# Fitting an antibody to a DUF1798 family protein

The site on this target, a DUF1798 family protein from Bacillaceae, poses a mixed chemical problem. Its helices and loops put acidic, basic and nonpolar side chains beside exposed backbone, and a binder must make up for the water it displaces from each polar group. All structures and outcomes here are computed from modelled interfaces rather than measured.

Target sequence: MEKHKLKELTEQLYKYNNEAHETFLNHRETGEKGDFFLEVKPFADQIKIICDEWEPLAVKWALQEKPKNLHPMQICNTAENIQMVSIRAFFPESSLKRFISHIQSIDFILRRMLEELDRE

Starting antibody Fv: VH: QVQLVQSGAEVKKPGASVKVSCKASGYNFTKAAYHWVRQAPGQGLEWIGYIRGSGGGAYYNQKFKNRVTMTRDTSTSTAYMELSRLRSEDTAVYYCARIIKRKGPKPTKKVIWGQGTTLTVSS VL: DIQMTQSPSSLSASVGDRVTITCKASQSLTEGGYNLLNWYQQKPGKAPKLLIYAASNLGSGVPSRFSGSGSGTDFTLTISPVQAEDFATYYCQQTYDYPRTFGAGTKLELK

Folding the sequences together gives this model.
């Protein structure tokens, strides 16, 4: 039950990370910023809602199950980073290399979690 | 429908300035960015820069630094590009453009172009 | 600035042919698995038209006889089969960095 919920939330964050990536590349091409009330805030708020539920469950799981090379600090950093990129995705002035580096780091952790959650 | 209508052809002497307008119709001028591209006769395309309708900034190709100024007027939904200290090699068609993401069952991209403004610089 | 080298500068073809046009960038245009390169078609007296974005995606209303491929520094536009309306000039454009830069163009002419 709790582990199934953690898996669902992790999959949602994985999908949103990909959406942030595509959003950034689109804004970078057009030169247009995201509209704060119509685009930025709804996207960032949804990710924050998911992170607020996901992070405590993910940390608890990591402390109990002790998956190899997947520590609570990495989970906390991932929650912080995905919320940051959810906003920066709408601003073409963000560094391409730095933004993609964050996207890739988030993707790695979420993918590792999904692999470990599937072992059971 | 989004449409970009540019000002008419210009003939100028070297050393003068030109200001080309690009009037946008359709939804939400202030949300968009307006790119400027030129094409000299028989030559390829050259990107000049862009300006946001919101006034959040302009970005210029450094080749035109100190000679180009982009402005906008939100009340008329019009973007402007001004090129100063004109030379004969500035003779070109000047285009404004906006890149749009098309939403729908198969999302794609499109570029909306103005019809072009011909500038002739001659003595 | 990122230099874009197109080849050939011109080519002749007949309706029904398969043609390829190449574009080489002075640095990689690939980031995070995305290829930041567009292709445009331009007919005389007209504004350019977006054909391909992100190296391989068709622009709105663009027929499937146009396709794009490539990654890193090397990219290809393919037209197969060539139709009468495809005789035009084709430009690549990098969208990796500012300033945006174009190739010099490839003129496709009726043989």
């Amino acid at each position: 039950m709790e582990k199934h919920k953690l898996k669902e939330l992790t999959e949602q964050l994985y999908k949103y990370n990909n959406e942030a990536h595509e959003t950034f590349l689109n804004h970078r091409e057009t030169g247009e910023k995201g509209d704060f009330f119509l685009e930025v805030k709804p996207f960032a708020d949804q990710i924050k809602i998911i992170c607020d539920e996901w992070e405590p469950l993910a940390v608890k799981w990591a402390l109990q199950e002790k998956p190899k090379n997947l520590h609570p600090m990495q989970i906390c950093n991932t929650a912080e980073n995905i919320q940051m990129v959810s906003i920066r995705a709408f601003f073409p002035e963000s560094s391409l290399k730095r933004f993609i580096s964050h996207i890739q780091s988030i993707d790695f952790i979420l993918r590792r979690m999904l692999e470990e959650l599937d072992r059971e | 429908q989004v449409q970009l209508v540019q000002s008419g052809a210009e003939v100028k002497k070297p050393g003068a300035s030109v200001k080309v307008s690009c009037k946008a119709s359709g939804y939400n001028f202030t949300k968009a960015a307006y790119h400027w591209v030129r094409q000299a006769p028989g030559q390829g395309l050259e990107w000049i820069g862009y300006i946001r309708g919101s006034g959040g900034g302009a970005y210029y190709n450094q080749k035109f630094k100190n000679r180009v100024t982009m402005t906008r007027d939100t009340s008329t939904s019009t973007a402007y590009m001004e090129l100063s200290r004109l030379r004969s090699e500035d003779t070109a068609v000047y285009y404004c453009a906006r890149i749009i993401k098309r939403k729908g069952p198969k999302p794609t991209k499109k570029v909306i172009w103005g019809q072009g403004t011909t500038l002739t610089v001659s003595s | 600035d990122i230099q874009m080298t197109q080849s050939p500068s011109s080519l002749s073809a007949s309706v029904g042919d398969r043609v390829t046009i190449t574009c080489k960038a002075s640095q990689s245009l690939t980031e995070g698995g995305y290829n930041l390169l567009n292709w445009y078609q331009q007919k005389p007296g007209k504004a350019p038209k977006l054909l391909i974005y992100a190296a391989s995606n068709l622009g709105s209303g663009v027929p499937s006889r146009f396709s794009g491929s490539g990654s890193g520094t090397d990219f290809t536009l393919t037209i197969s089969p060539v139709q009468a309306e495809d005789f035009a000039t084709y430009y690549c454009q990098q969208t990796y960095d500012y300033p945006r830069t174009f190739g010099a163009g490839t003129k496709l002419e009726l043989k």

Numbering runs sequentially along each chain, not by an antibody scheme. Each variant is compared with the parent sequence, meaning the best design up to that point.

## 1. Heavy-chain I99S

What I99S produces is weaker predicted binding. In the parent sequence, heavy-chain Ile99 in CDR-H3 rests against target Glu29 and Thr30. The variant has no reliable modelled pose, but serine is small and polar and probably cannot supply the same packing. Isoleucine stays.

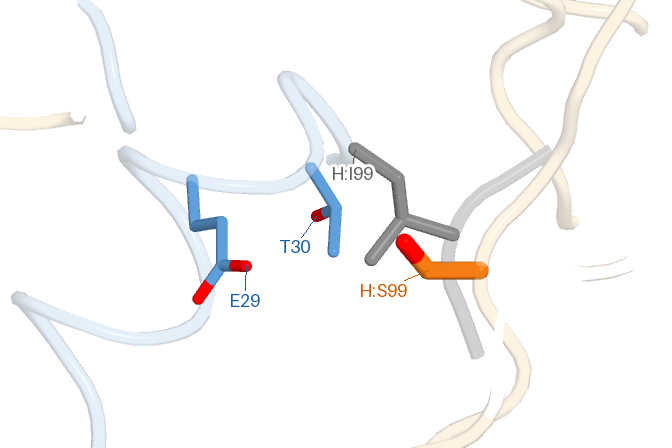
Heavy-chain I99S beside target Glu29 and Thr30, with the old side chain gray, the new one orange and target residues blue. Each close-up shows one of several predicted models, with close polar atoms joined by dashes; the text goes by what most predictions agree on, which may be fewer bonds.

## 2. Heavy-chain R52H/K101L

The R52H/K101L pair compromises predicted affinity. Heavy-chain Arg52 in CDR-H2 forms a salt bridge with target Glu93, hydrogen-bonds to the Gly31 backbone and lies against Lys33, while heavy-chain Lys101 touches target Asn26. Histidine lacks arginine's reach and dependable charge, which may matter. The variant cannot be placed confidently, however, and neither substitution can be blamed alone. Both are dropped.

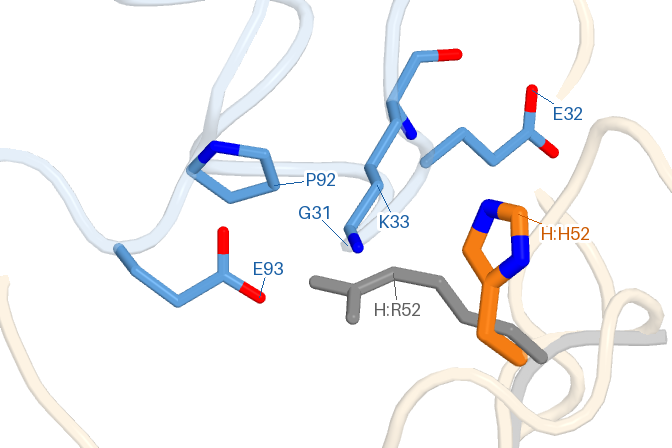
Heavy-chain R52H, overlaid on the parent's pose, near target Gly31, Lys33 and Glu93.

## 3. Heavy-chain K101N/light-chain E31L

If K101N/E31L is introduced, binding is expected to improve. Heavy-chain Asn101 touches target Asn26 as lysine did, and light-chain Leu31 in CDR-L1 takes over glutamate's contacts with target Leu96 and Ile100. Leucine plausibly suits these nonpolar neighbours because no charge has to leave water, although its contribution is not isolated.

Elsewhere, heavy-chain Lys31 gains a salt bridge with target Asp35, and some packing on target Glu32 and Leu96 is lost. Both substitutions enter the parent sequence.

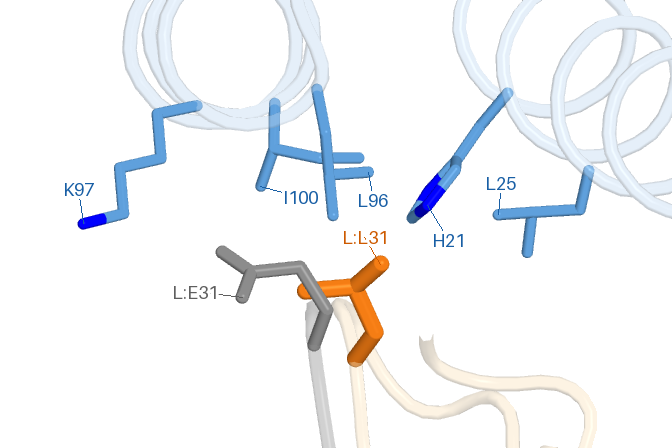
Light-chain E31L with target Leu25, Leu96, Lys97 and Ile100.

## 4. Heavy-chain H35S/K109Y

Relative to the parent sequence, H35S/K109Y is predicted to strongly disfavor complex formation. Heavy-chain His35 in CDR-H1 hydrogen-bonds to the target Thr30 backbone, and heavy-chain Lys109 in CDR-H3 forms a salt bridge with target Glu29. Serine may be too short for the former role, and tyrosine lacks the charge for the latter. Without a dependable pose, these remain inferences. Neither substitution is kept.

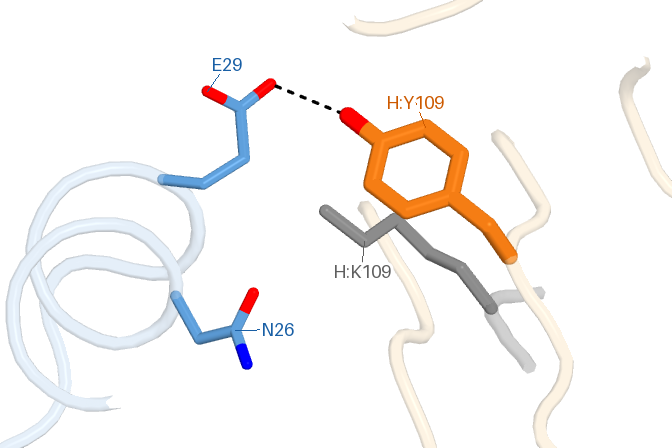
Heavy-chain K109Y beside target Asn26 and Glu29.

## 5. Heavy-chain G56W

The G56W variant is predicted to bind the target worse. Heavy-chain Gly56 in CDR-H2 has no persistent target contact, and the variant's placement is uncertain, so contacts do not explain the result. Tryptophan might crowd the loop or restrict a backbone shape that glycine allows. Glycine remains.

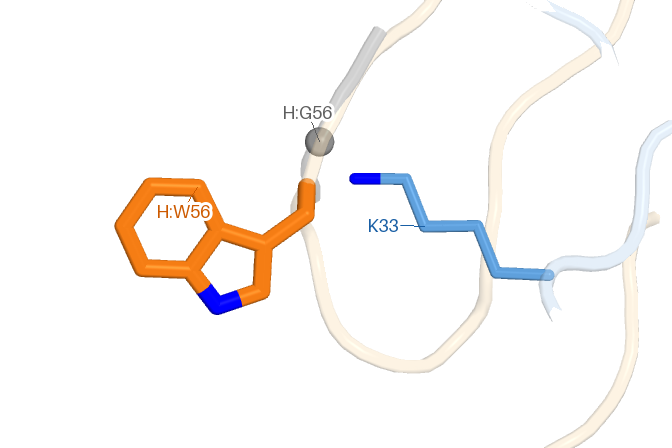
Heavy-chain G56W near target Lys33.

## 6. Heavy-chain G55D

What G55D produces is tighter modelled binding. Heavy-chain Gly55, also in CDR-H2, makes no lasting contact, whereas aspartate forms a salt bridge with target Lys33. That lysine lies close to heavy-chain Arg52, so the acid may also ease repulsion between the positive charges.

The predicted gain comes despite losing the bridge from heavy-chain Lys31 to target Asp35 and a backbone hydrogen bond from heavy-chain Ala33 to target Glu32. G55D is carried forward.

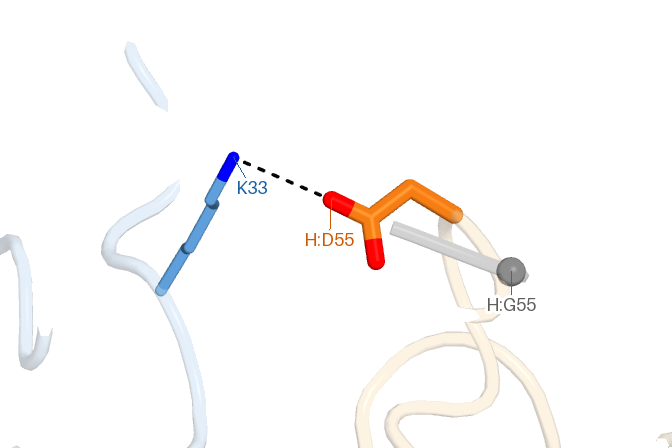
Heavy-chain G55D beside target Lys33.

## 7. Light-chain Y34K

The Y34K substitution lowers computed affinity. Light-chain Tyr34 in CDR-L1 lies across target His21, Glu22 and Leu25 on a helix. Lysine keeps the Leu25 contact and forms a salt bridge with Glu22, but gives up the remaining packing. The new charge pair apparently does not repay the loss of the broad ring, so tyrosine stays.

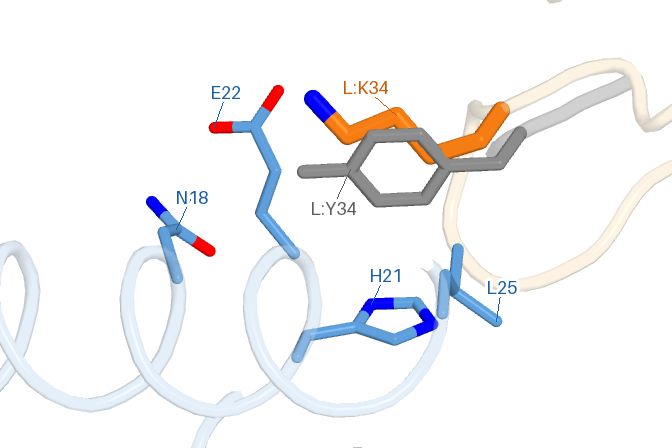
Light-chain Y34K with target His21, Glu22 and Leu25.

## 8. Light-chain L36F

If L36F is introduced, binding is predicted to strengthen. Light-chain Leu36 in CDR-L1 touches target Leu25, while phenylalanine reaches both Leu25 and Leu96. The larger ring probably fills the nonpolar space between them more completely.

Among the accompanying shifts, the backbone of light-chain Thr95 gains a hydrogen bond to target Arg28, and light-chain Tyr34 loses contact with target His21 and Glu22. L36F joins the parent sequence.

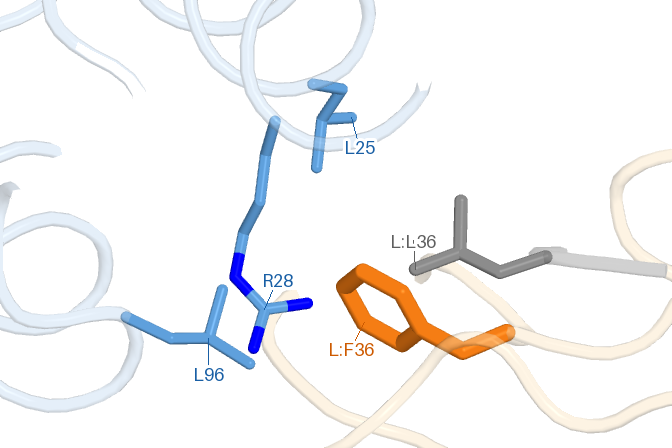
Light-chain L36F with target Leu25, Arg28 and Leu96.

## 9. Heavy-chain H35Y

Relative to the parent sequence, H35Y seems to disfavor the modelled complex. Heavy-chain His35 hydrogen-bonds to the target Thr30 backbone, whereas tyrosine bonds to the Glu29 backbone and leans on Thr30. Heavy-chain Tyr50 also loses its packing on target Gly31, and heavy-chain Arg52 its hydrogen bond there. The longer side chain appears to disturb how its neighbours meet the target loop. Histidine is retained.

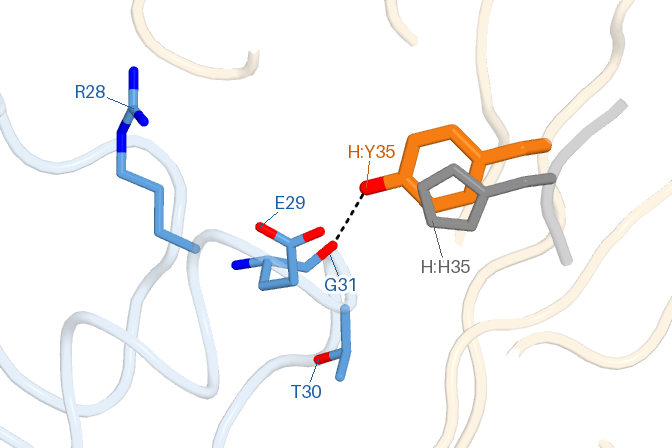
Heavy-chain H35Y beside target Glu29, Thr30 and Gly31.

## 10. Heavy-chain A32N/K109N

The A32N/K109N variant is expected to bind less well. Heavy-chain position 32 in CDR-H1 only grazes target Glu32 with either side chain. Replacing heavy-chain Lys109 removes its packing and salt bridge with target Glu29, and asparagine finds no stable partner.

That loss is a plausible cause, but the substitutions are not separated, and heavy-chain Lys31 also loses its bridge to target Glu39. New hydrogen bonds to target Asn26 and Glu93 apparently do not compensate. The parent sequence stands.

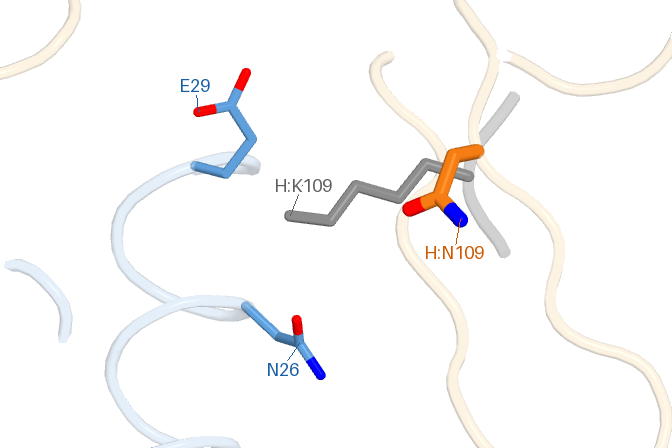
Heavy-chain K109N near target Asn26 and Glu29.

## 11. Light-chain R100A

What R100A yields is weaker predicted binding. Light-chain Arg100 in CDR-L3 sits near the like charge of target Arg28, yet hydrogen-bonds to that residue's backbone. Alanine removes both interactions, and heavy-chain Arg52 loses its bond to target Gly31. The hydrogen bonds seem to outweigh any relief from repulsion, even with a new salt bridge from heavy-chain Arg98 to target Glu32. Arginine stays.

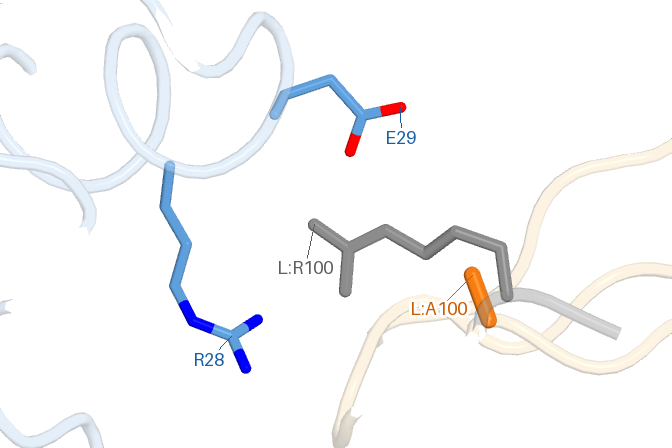
Light-chain R100A beside target Arg28 and Glu29.

## 12. Heavy-chain R52K/light-chain L31I

The R52K/L31I pair severely compromises predicted affinity. Heavy-chain Arg52 spans target Gly31 to Lys33 and pairs with Glu93, while light-chain Leu31 covers target Leu96, Lys97 and Ile100. Lysine preserves charge but lacks arginine's flat array of hydrogen-bond donors, and isoleucine branches closer to the backbone than leucine. Either difference could spoil the fit, but no trustworthy pose shows how. Both substitutions are discarded.

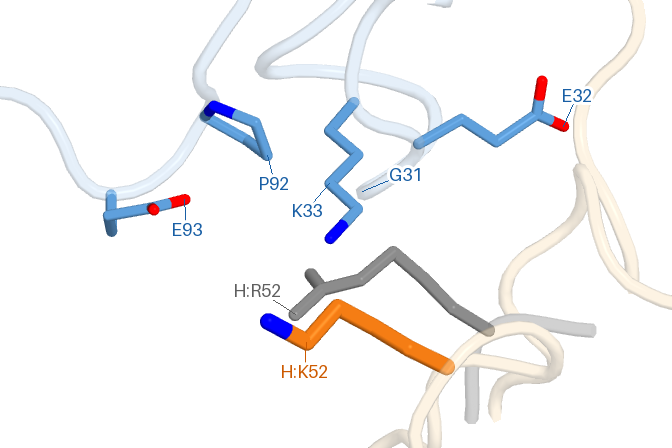
Heavy-chain R52K with target Gly31, Glu32, Lys33 and Glu93.

## 13. Heavy-chain R52H/R98D

If R52H/R98D is introduced, binding is expected to weaken. Heavy-chain His52 keeps the bond to the target Gly31 backbone, but offers Glu93 a hydrogen bond in place of a salt bridge. In CDR-H3, heavy-chain Arg98 only brushes target Glu32, and aspartate puts a negative charge beside that acid. Poorer charge matching at either position could explain the result. Neither substitution is adopted.

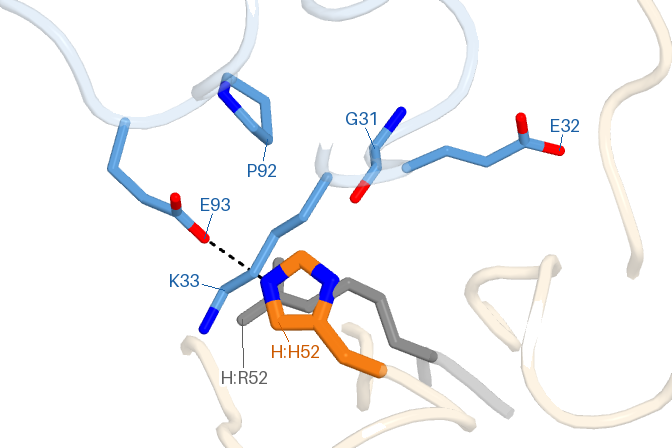
Heavy-chain R52H near target Gly31, Lys33 and Glu93.

## 14. Heavy-chain Y50L/light-chain R100Q

Relative to the parent sequence, Y50L/R100Q is computed to make complex formation far less favorable. Heavy-chain Tyr50 in CDR-H2 rests on target Gly31, a contact that leucine does not maintain. Light-chain Gln100 loses arginine's bond to the target Arg28 backbone and merely skims Glu29.

Hydrogen bonds from heavy-chain Arg52 and light-chain Thr95 also disappear, as does the salt bridge to target Glu39. This suggests a broad loosening that cannot be assigned to either substitution alone. The parent sequence is kept.

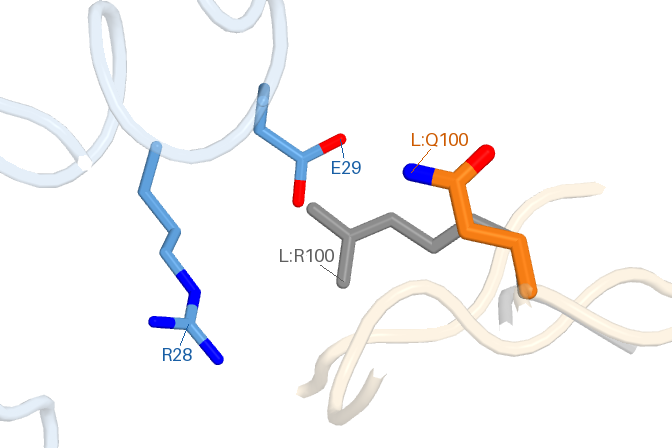
Light-chain R100Q beside target Arg28 and Glu29.

## What this target wants from a binder

The best design combines heavy-chain G55D/K101N with light-chain E31L/L36F. Its predicted binding is far better than that of the starting antibody, and its interface is modelled with confidence.

Final sequence: VH: QVQLVQSGAEVKKPGASVKVSCKASGYNFTKAAYHWVRQAPGQGLEWIGYIRGSDGGAYYNQKFKNRVTMTRDTSTSTAYMELSRLRSEDTAVYYCARIINRKGPKPTKKVIWGQGTTLTVSS VL: DIQMTQSPSSLSASVGDRVTITCKASQSLTLGGYNFLNWYQQKPGKAPKLLIYAASNLGSGVPSRFSGSGSGTDFTLTISPVQAEDFATYYCQQTYDYPRTFGAGTKLELK

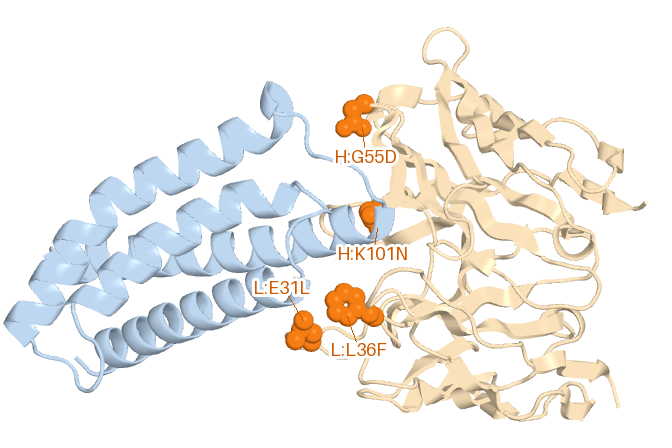
The whole final complex, with the target pale blue, the binder pale orange and side chains that differ from the start as orange spheres.

The predictions favor a close fit to the target backbone from Arg28 to Gly31. Light-chain Arg100 and heavy-chain His35 and Arg52 supply hydrogen bonds, while heavy-chain Tyr50 and Ile99 provide aromatic and aliphatic packing. Nearby, the small polar heavy-chain Asn101 bonds to the target Asn26 backbone.

Around this core, they favor complementary charges, with heavy-chain Lys31, Arg52, Asp55 and Lys109 facing target Glu39, Glu93, Lys33 and Glu29, respectively. Over target Leu25, Leu96 and Ile100, they favor the hydrophobic surfaces of light-chain Leu31, Tyr34 and Phe36.

They disfavor serine at heavy-chain position 99, bulky rings in place of heavy-chain His35 or Gly56, trading light-chain Tyr34 for a salt bridge, and removing light-chain Arg100 despite its like-charged neighbour. The case for keeping heavy-chain Tyr50, Arg52 and Lys109, and for avoiding an acid at heavy-chain position 98, is less direct because it rests on paired substitutions.